# Designing a minibinder for a KTSC domain protein

A phenylalanine near the end of the target's C-terminal tail lies between two helices of the starting binder. The target is a KTSC domain-containing protein from Pseudomonadota, and the 94-residue helical minibinder meets both its tail and its folded body.

Target sequence: MEMKRLNATGLRSAGYDERSRKLVVETTAGTFEYSNVSPEVYRRLMASPSPASYYRESIEEEEYARRRVSDPSRPKADPNSLFD

Starting binder: QSVREQFRSFFRRNGMDELLNFDFSGWSPNRPSPMSIIELAAAVAKDLGYSEYEEDVLAEGLVNEAEKAKSLDEKVRRVMSLMARAVRKKRRSQ

Predicted complex (target, then binder):
Amino acid sequence: MEMKRLNATGLRSAGYDERSRKLVVETTAGTFEYSNVSPEVYRRLMASPSPASYYRESIEEEEYARRRVSDPSRPKADPNSLFD
Amino acid sequence: QSVREQFRSFFRRNGMDELLNFDFSGWSPNRPSPMSIIELAAAVAKDLGYSEYEEDVLAEGLVNEAEKAKSLDEKVRRVMSLMARAVRKKRRSQ
């Protein structure tokens, strides 16, 4: 799956696989996979003048099955590093 | 009473005095979605001078903490409590 950059606060990239109909979104809070997403939703996300608003309203708030996926390039968080 | 004062009252009531100088008026606590929490984390990280890594840790921690909650009130309390801890730790190291 090819990941393309998003220029929006908190959103880094998104990719879509038309065969599996899975949308993957990389955020500052982790990477999430959405199932049974149409290719039109992906196109609209990538073309949106406000990707953060589109993601929230048209992907996150919909009834798509969502799961967090591993990102081996993401450093493992040390909870004691930031939280008292 | 303004939204800002409602947040300040909430922070005082819950022992989150570290958050009193932040303005959360633009954040909607009645619909705290992961994306809204991510945006909140970005604003706080900018104010604290966090690196990209530190913002990621904050955002991930807040979203994960919110996912543990079983009610809207608990979700708001969990998110704000963890954020207050992050602010406290940052200020203690300064």

All structures and binding outcomes here are computational estimates, and none has been measured. Each trial makes one or more replacements in the working design, the best binder found up to that point.

## The end of the tail and the folded body

Trial 1, R85Y, is predicted to leave a far poorer binder than the starting design. Binder Arg85, in helix 4, rests against the target's terminal Asp84 and hydrogen bonds to its backbone. The variant cannot be placed reliably, so it is only an inference that this acidic end prefers a positive partner.

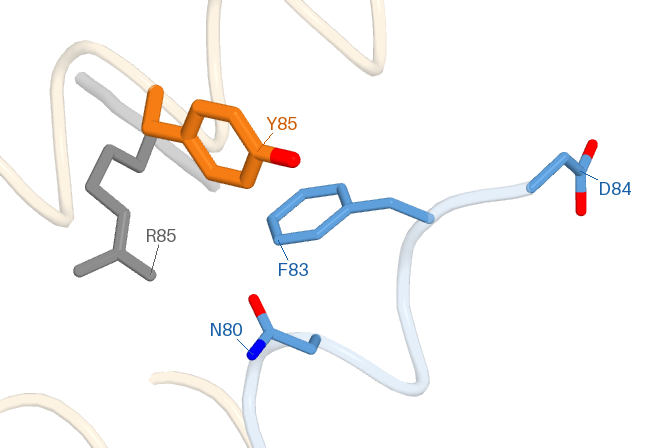
R85Y, with the old side chain in gray, the new one in orange and target Asn80, Phe83 and Asp84 in blue. Each close-up shows one of several predicted models, with close polar atoms joined by dashes; the text goes by what most predictions agree on, which may be fewer bonds.

In trial 2, the binder bearing R31K/I38M/L82K/R88M is expected to fall far short of the working design. Originally, binder Arg31 pairs with target Glu61, Ile38 fits against target Gly10, Thr27 and Ala29, Leu82 meets target Phe83, and Arg88 grazes target Asp84. No dependable complex emerges afterward. A charge beside the phenylalanine is a plausible cost, but no replacement is isolated.

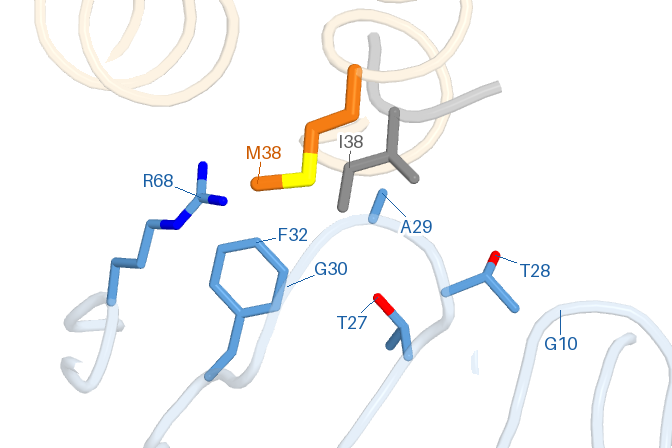
I38M beside target Gly10, Thr27, Ala29 and Phe32.

Under V57I, trial 3, interaction is predicted to be strongly disfavored. Binder Val57, in helix 3, nestles against target Ala77 and Leu82. Isoleucine adds just a methylene group, yet the binding arrangement becomes uncertain, which suggests little spare room beneath the tail.

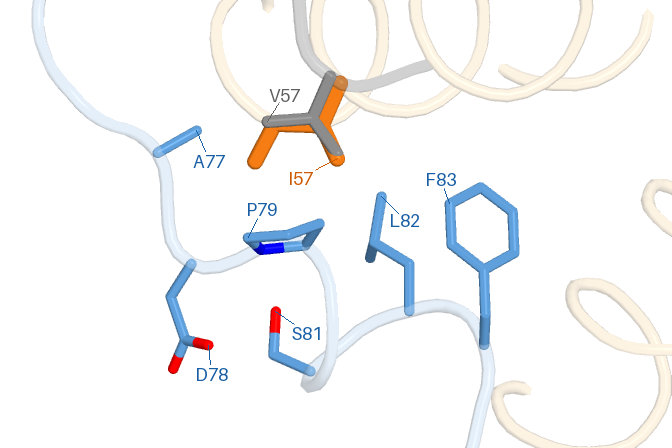
V57I with target Ala77, Leu82 and Phe83.

Trial 4, S33R/E54K/L58K/R92E, gives a much poorer binder by prediction. In the working design, Ser33 hydrogen bonds to target Glu60, Glu54 touches target Leu82, Leu58 touches target Phe83, and Arg92 forms a salt bridge with target Asp84. The variant's contacts are unresolved. Burying a lysine or facing aspartate with glutamate could each be costly.

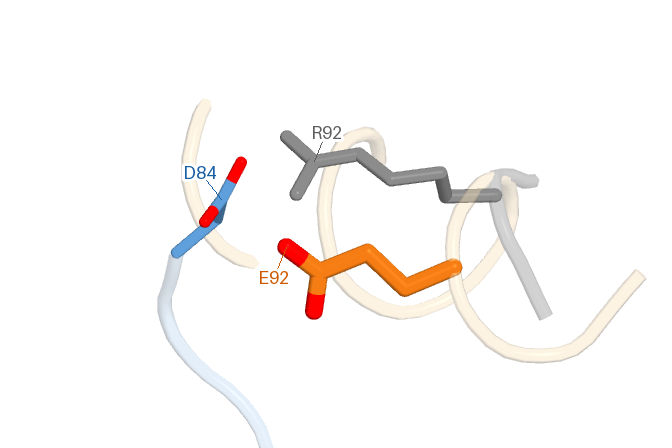
R92E near target Asp84, with the variant laid onto the earlier design's pose.

The binder bearing I38R/E39D/E54I/K89E, trial 5, is computed to underperform badly. Besides altering binder Ile38 and Glu54, it shortens Glu39, the salt-bridge partner of target Arg56. It also reverses the charge of binder Lys89, which runs along target Ser81 to Asp84 and bonds to the backbone of target Asn80. With no trustworthy structure, repulsion from the acidic terminus is one possibility among several.

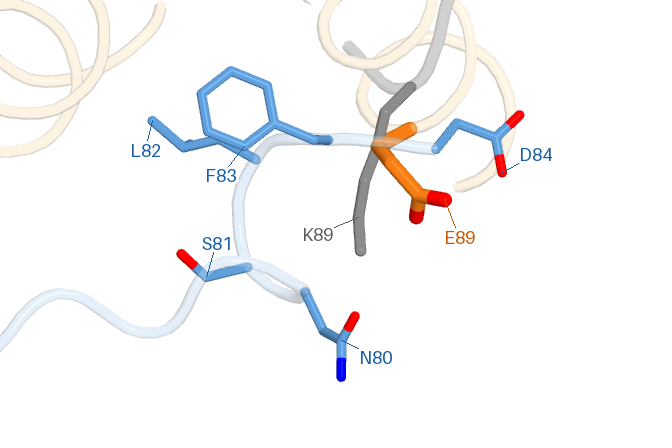
K89E along target Asn80 to Asp84, with the variant superimposed on the earlier design's pose.

With E52Y/N64D/R85F/K89S in trial 6, modelled binding is heavily disfavored. Binder Glu52 normally pairs with target Arg12, and binder Asn64 hydrogen bonds to target Arg68. The variant finds no convincing placement. Removing the charges of binder Arg85 and Lys89 may release the tail, though the other replacements could contribute.

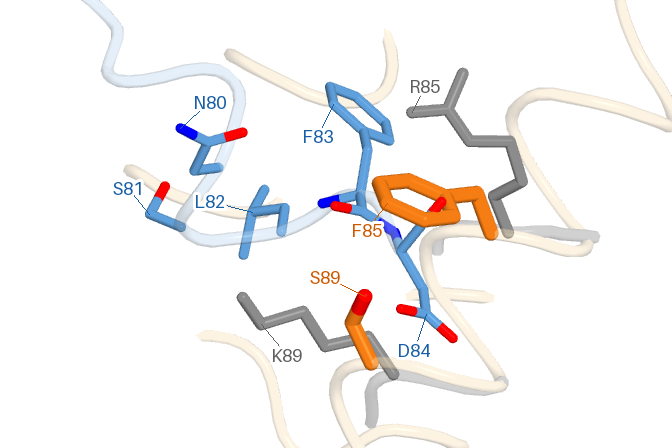
K89S and R85F beside target Asn80 to Asp84, with the variant laid onto the earlier design's pose.

## Where helices 2 and 3 meet the folded body

Trial 7, N64R, is predicted to make a better binder and enters the working design. Binder Asn64 gives up its hydrogen bond to target Arg68, and the new arginine lies against that residue despite their like charges. Binder Val57 gains target Phe83, while binder Arg31 loses its salt bridge and Lys89 leaves target Ser81. Arginines can stack, but these contacts do not clearly explain the gain.

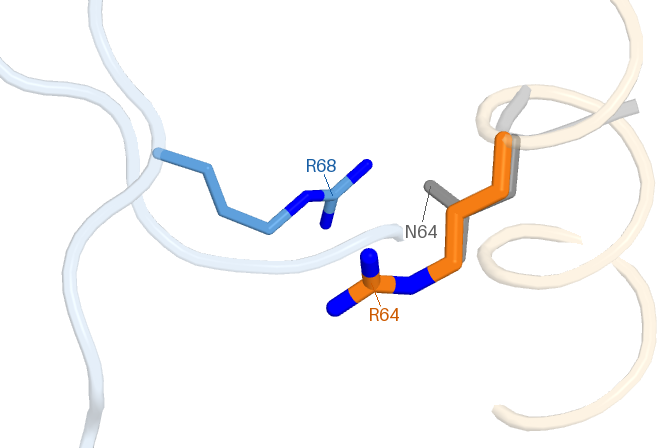
N64R next to target Arg68.

In trial 8, the binder bearing I38Q is expected to perform far below the working design. Binder Ile38, in helix 2, covers the small target residues Gly10, Thr27 and Ala29, whereas the glutamine variant has no well-defined complex. This patch probably needs a nonpolar cover, since burying an amide without hydrogen-bond partners is expensive.

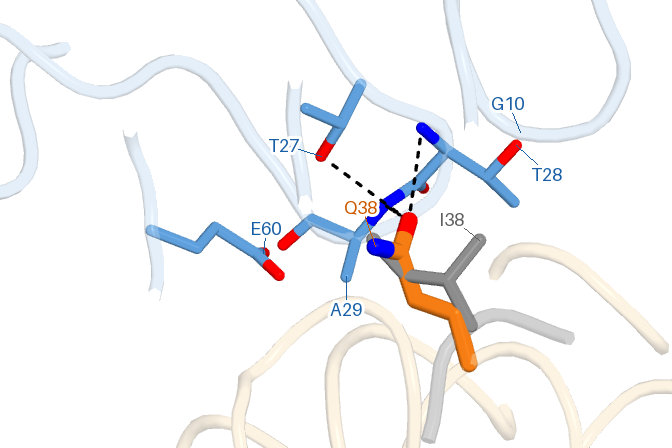
I38Q among target Gly10, Thr27, Thr28 and Ala29.

Under A42N, trial 9, computed interaction is sharply disfavored. Binder Ala42, a turn further along helix 2, only brushes target Thr9. Asparagine keeps no consistent contact, and binder Val57 loses target Phe83. The position may need a small side chain, although the contacts hardly account for so large a drop.

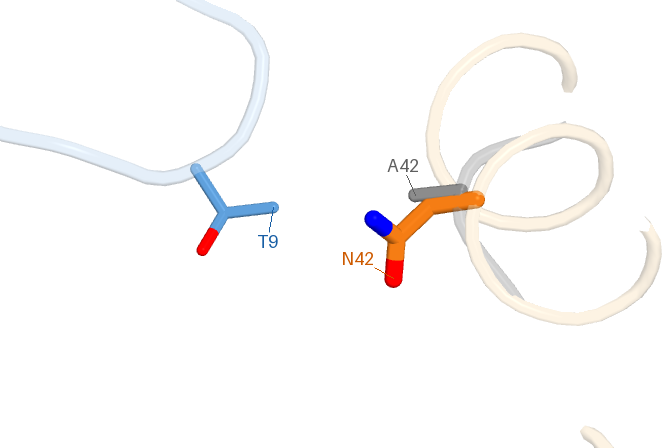
A42N near target Thr9.

Trial 10, P34A, is predicted to improve the binder and is carried forward. Binder Pro34, at the start of helix 2, leans on target Glu60, while alanine makes a backbone hydrogen bond to it. Binder Met35 also gains target Ala52, and binder Glu67 pairs with target Arg66. Proline lacks a backbone NH, so supplying one for the glutamate is probably part of the benefit.

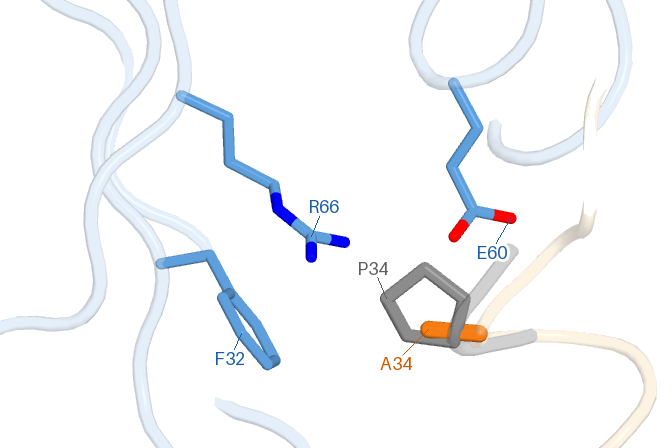
P34A with target Phe32, Glu60 and Arg66.

## Along the length of the tail

The binder bearing E60Q, trial 11, greatly underperforms the working design in the predictions. The binder's own Glu60, in helix 3, touches target Ala29 and forms a salt bridge with target Arg74. Glutamine keeps the former and loses the latter, and binder Asp56 loses its backbone bond and packing with that arginine. Because the shape hardly changes, charge is the likely requirement.

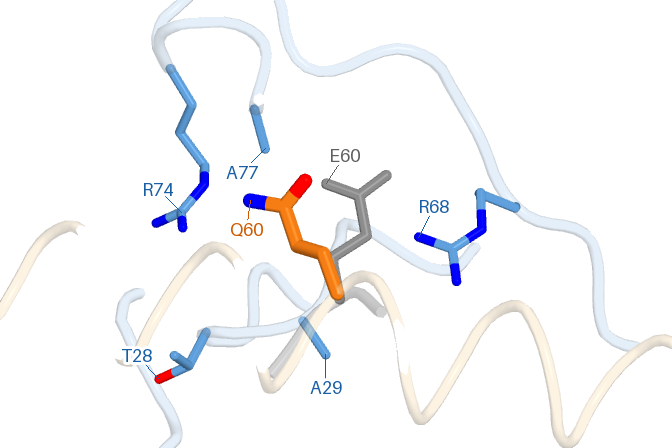
E60Q beside target Ala29, Arg68 and Arg74.

With Y53D in trial 12, interaction is expected to be essentially unaffected, and the working design keeps Tyr53. Both side chains touch target Pro75 from helix 3, though binder Glu52 loses its salt bridge to target Arg12. The aromatic ring appears dispensable.

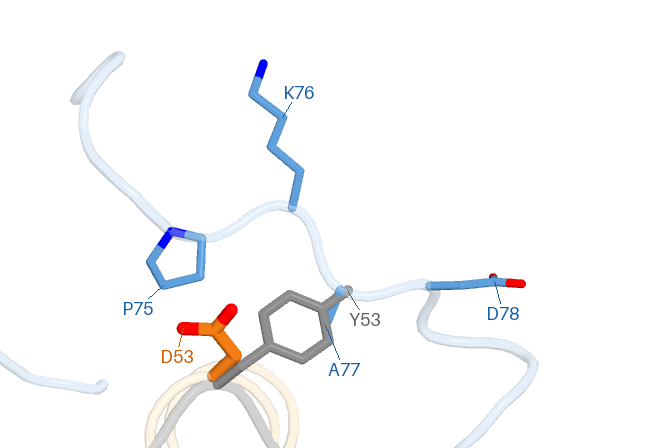
Y53D along target Pro75 to Asp78.

Trial 13, E60N, is predicted to leave a far poorer binder. Asparagine retains target Ala29, reaches target Pro72 and hydrogen bonds to target Arg68, and other contacts appear elsewhere. Yet the salt bridge to target Arg74 again disappears, along with binder Asp56's backbone bond to it. Both amides thus point to a need for negative charge here.

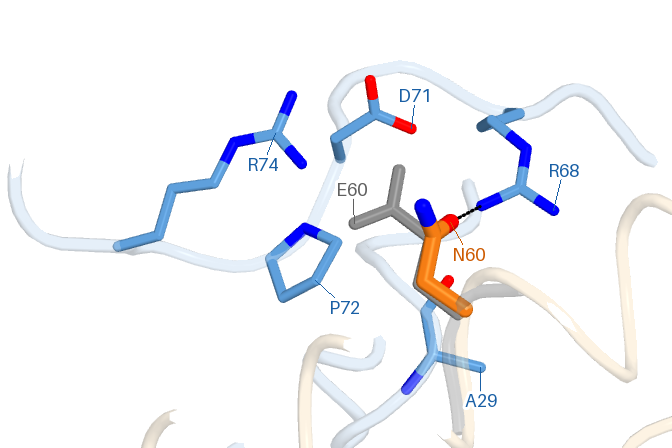
E60N among target Ala29, Arg68, Pro72 and Arg74.

In trial 14, the binder bearing K89R is computed to perform much like the working design, so lysine stays. Binder Lys89 lies along target Leu82, Phe83 and Asp84. Arginine trades the aspartate contact for packing and a backbone hydrogen bond at target Ser81. Either long, positive side chain seems to serve.

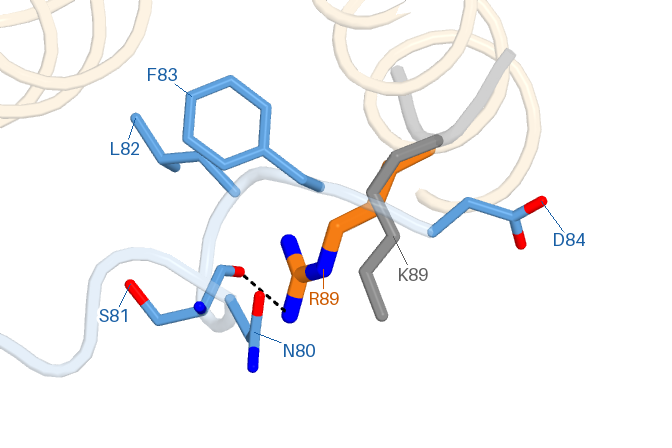
K89R beside target Ser81, Leu82, Phe83 and Asp84.

Under R13E/Y50L/G61Y/K75L, trial 15, predicted interaction is favored, and the whole set joins the working design. Where binder Gly61 offered no lasting contact, tyrosine meets target Ala77, Pro79 and Phe83 and hydrogen bonds to the alanine's backbone. Binder Leu50 preserves Tyr50's contact with target Leu82, which gains binder Leu58 and Ala86 as neighbors and loses binder Glu54. Binder positions 13 and 75 remain off the interface. Filling space against the tail with Tyr61 is the most visible explanation, but it is not tested alone.

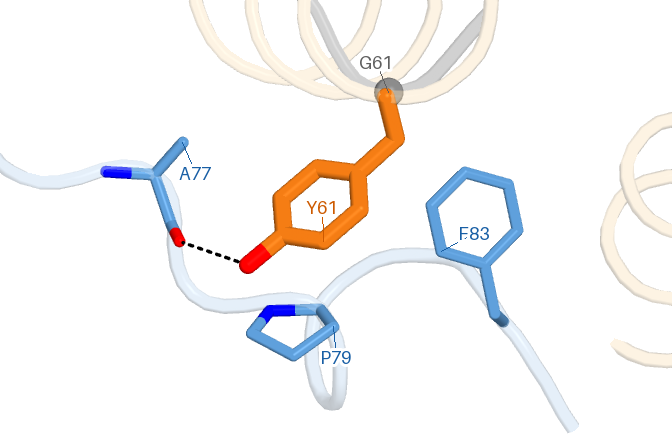
G61Y with target Ala77, Pro79 and Phe83.

## The start of helix 2 and the faces of helices 3 and 4

Trial 16, A34G, is predicted to give a poorer binder. Glycine keeps the backbone bond to target Glu60, but binder Met35 loses target Ala52 and binder Arg85 loses a backbone bond to target Asp84. The bond to the glutamate therefore seems to be only part of alanine's value, and its stronger preference for helices may also matter.

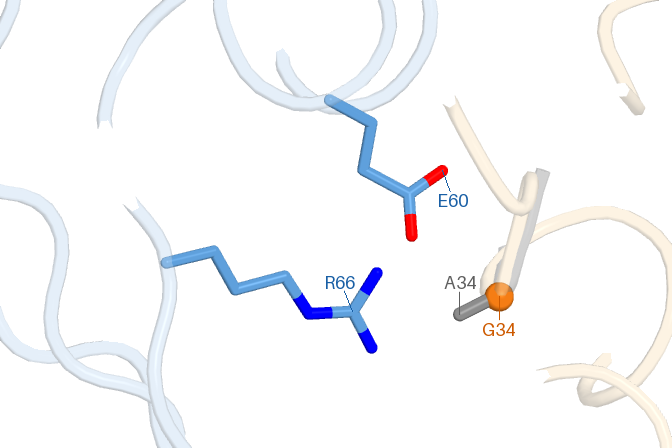
A34G near target Glu60 and Arg66.

The binder bearing A34K/L58V/A59S/R88A, trial 17, is expected to trail the working design by a wide margin. Binder Lys34 keeps the backbone bond, touches target Phe32 and hydrogen bonds to target Tyr34 and Tyr55, but approaches the like charge of target Arg66. Binder Val58 holds target Phe83 without reaching target Leu82, Ser59 stays against target Thr28 and Ala29, and Ala88 loses a faint contact with target Asp84. Repulsion and thinner packing may together outweigh the new bonds.

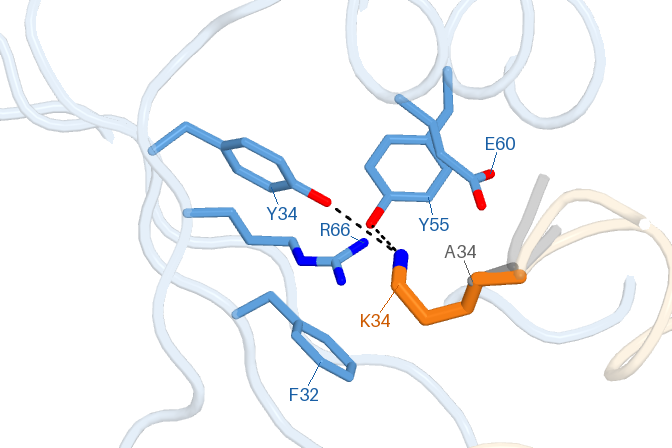
A34K among target Phe32, Tyr34, Tyr55, Glu60 and Arg66.

With V57I/E60L/L82R/K89R in trial 18, modelled interaction is strongly disfavored. Binder Ile57 retains only target Phe83, and binder Leu60 exchanges target Ala29 and Arg74 for target Pro72. Binder Arg82 adds a hydrogen bond to the backbone of target Phe83, while binder Arg89 touches only target Leu82. The earlier single replacements cast suspicion on positions 57 and 60, without settling their shares here.

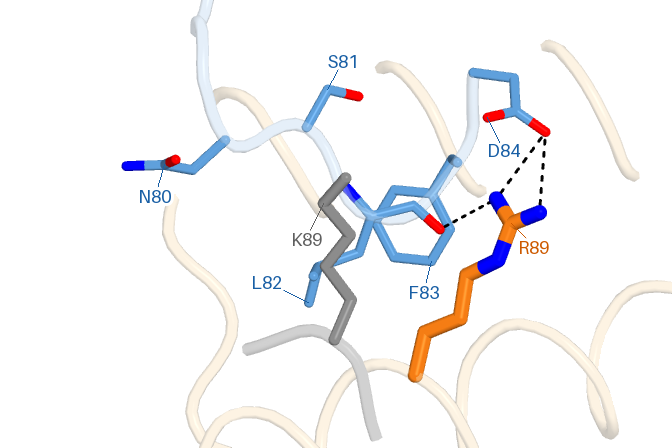
K89R along target Asn80 to Asp84.

Trial 19, S33Y, is predicted to weaken the binder and is not kept. Binder Ser33, in the loop before helix 2, hydrogen bonds to target Glu60, whereas tyrosine simply rests against target Glu60 and Glu61. Neighboring residues gain contacts, but binder Ile38 loses target Gly10, Tyr53 loses target Pro75, and Tyr61 loses its bond to target Ala77. The bulky ring may shift how the whole binder sits.

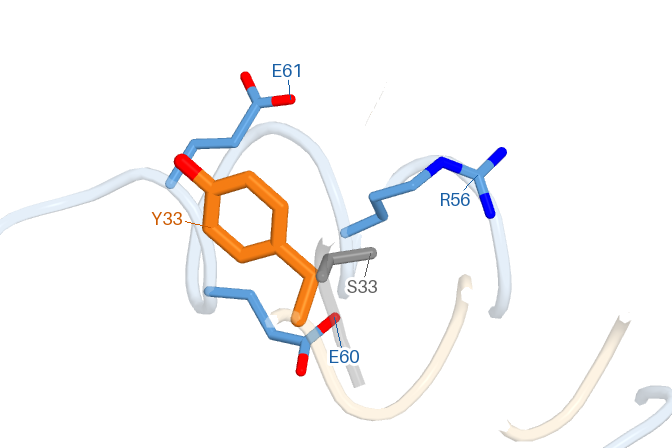
S33Y beside target Arg56, Glu60 and Glu61.

## The whole interface

The best design comes from trial 15 and carries R13E/P34A/Y50L/G61Y/N64R/K75L. It is predicted to bind far better than the starting design, with a confidently modelled interface.

Final binder: QSVREQFRSFFRENGMDELLNFDFSGWSPNRPSAMSIIELAAAVAKDLGLSEYEEDVLAEYLVREAEKAKSLDELVRRVMSLMARAVRKKRRSQ

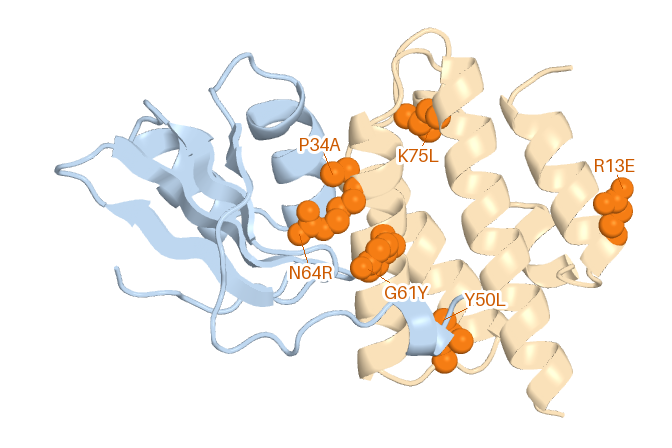
The final complex, with the target in pale blue, the binder in pale orange and side chains that differ from the start as orange spheres.

The predictions favor a binder that holds the tail and the folded body together. Target Leu82 and Phe83 want a close, largely nonpolar cradle, supplied by binder Leu50, Val57, Leu58, Tyr61, Leu82 and Ala86, although Tyr61 is supported only as part of a group. The acidic terminus suits long, positive side chains at binder positions 85, 89 and probably 92. Target Arg74 calls for glutamate at binder position 60.

Against the folded body, the favored binder has Ser33 and Ala34 bonding to target Glu60, nonpolar Met35 and Ile38, a small Ala42, and Arg64 alongside target Arg68. Binder position 53 tolerates aspartate, and position 89 accepts arginine. The predictions argue against neutralizing binder Glu60, enlarging Ser33, Ala42 or Val57, making Ile38 polar, putting an aromatic ring at position 85, or using proline or glycine at position 34.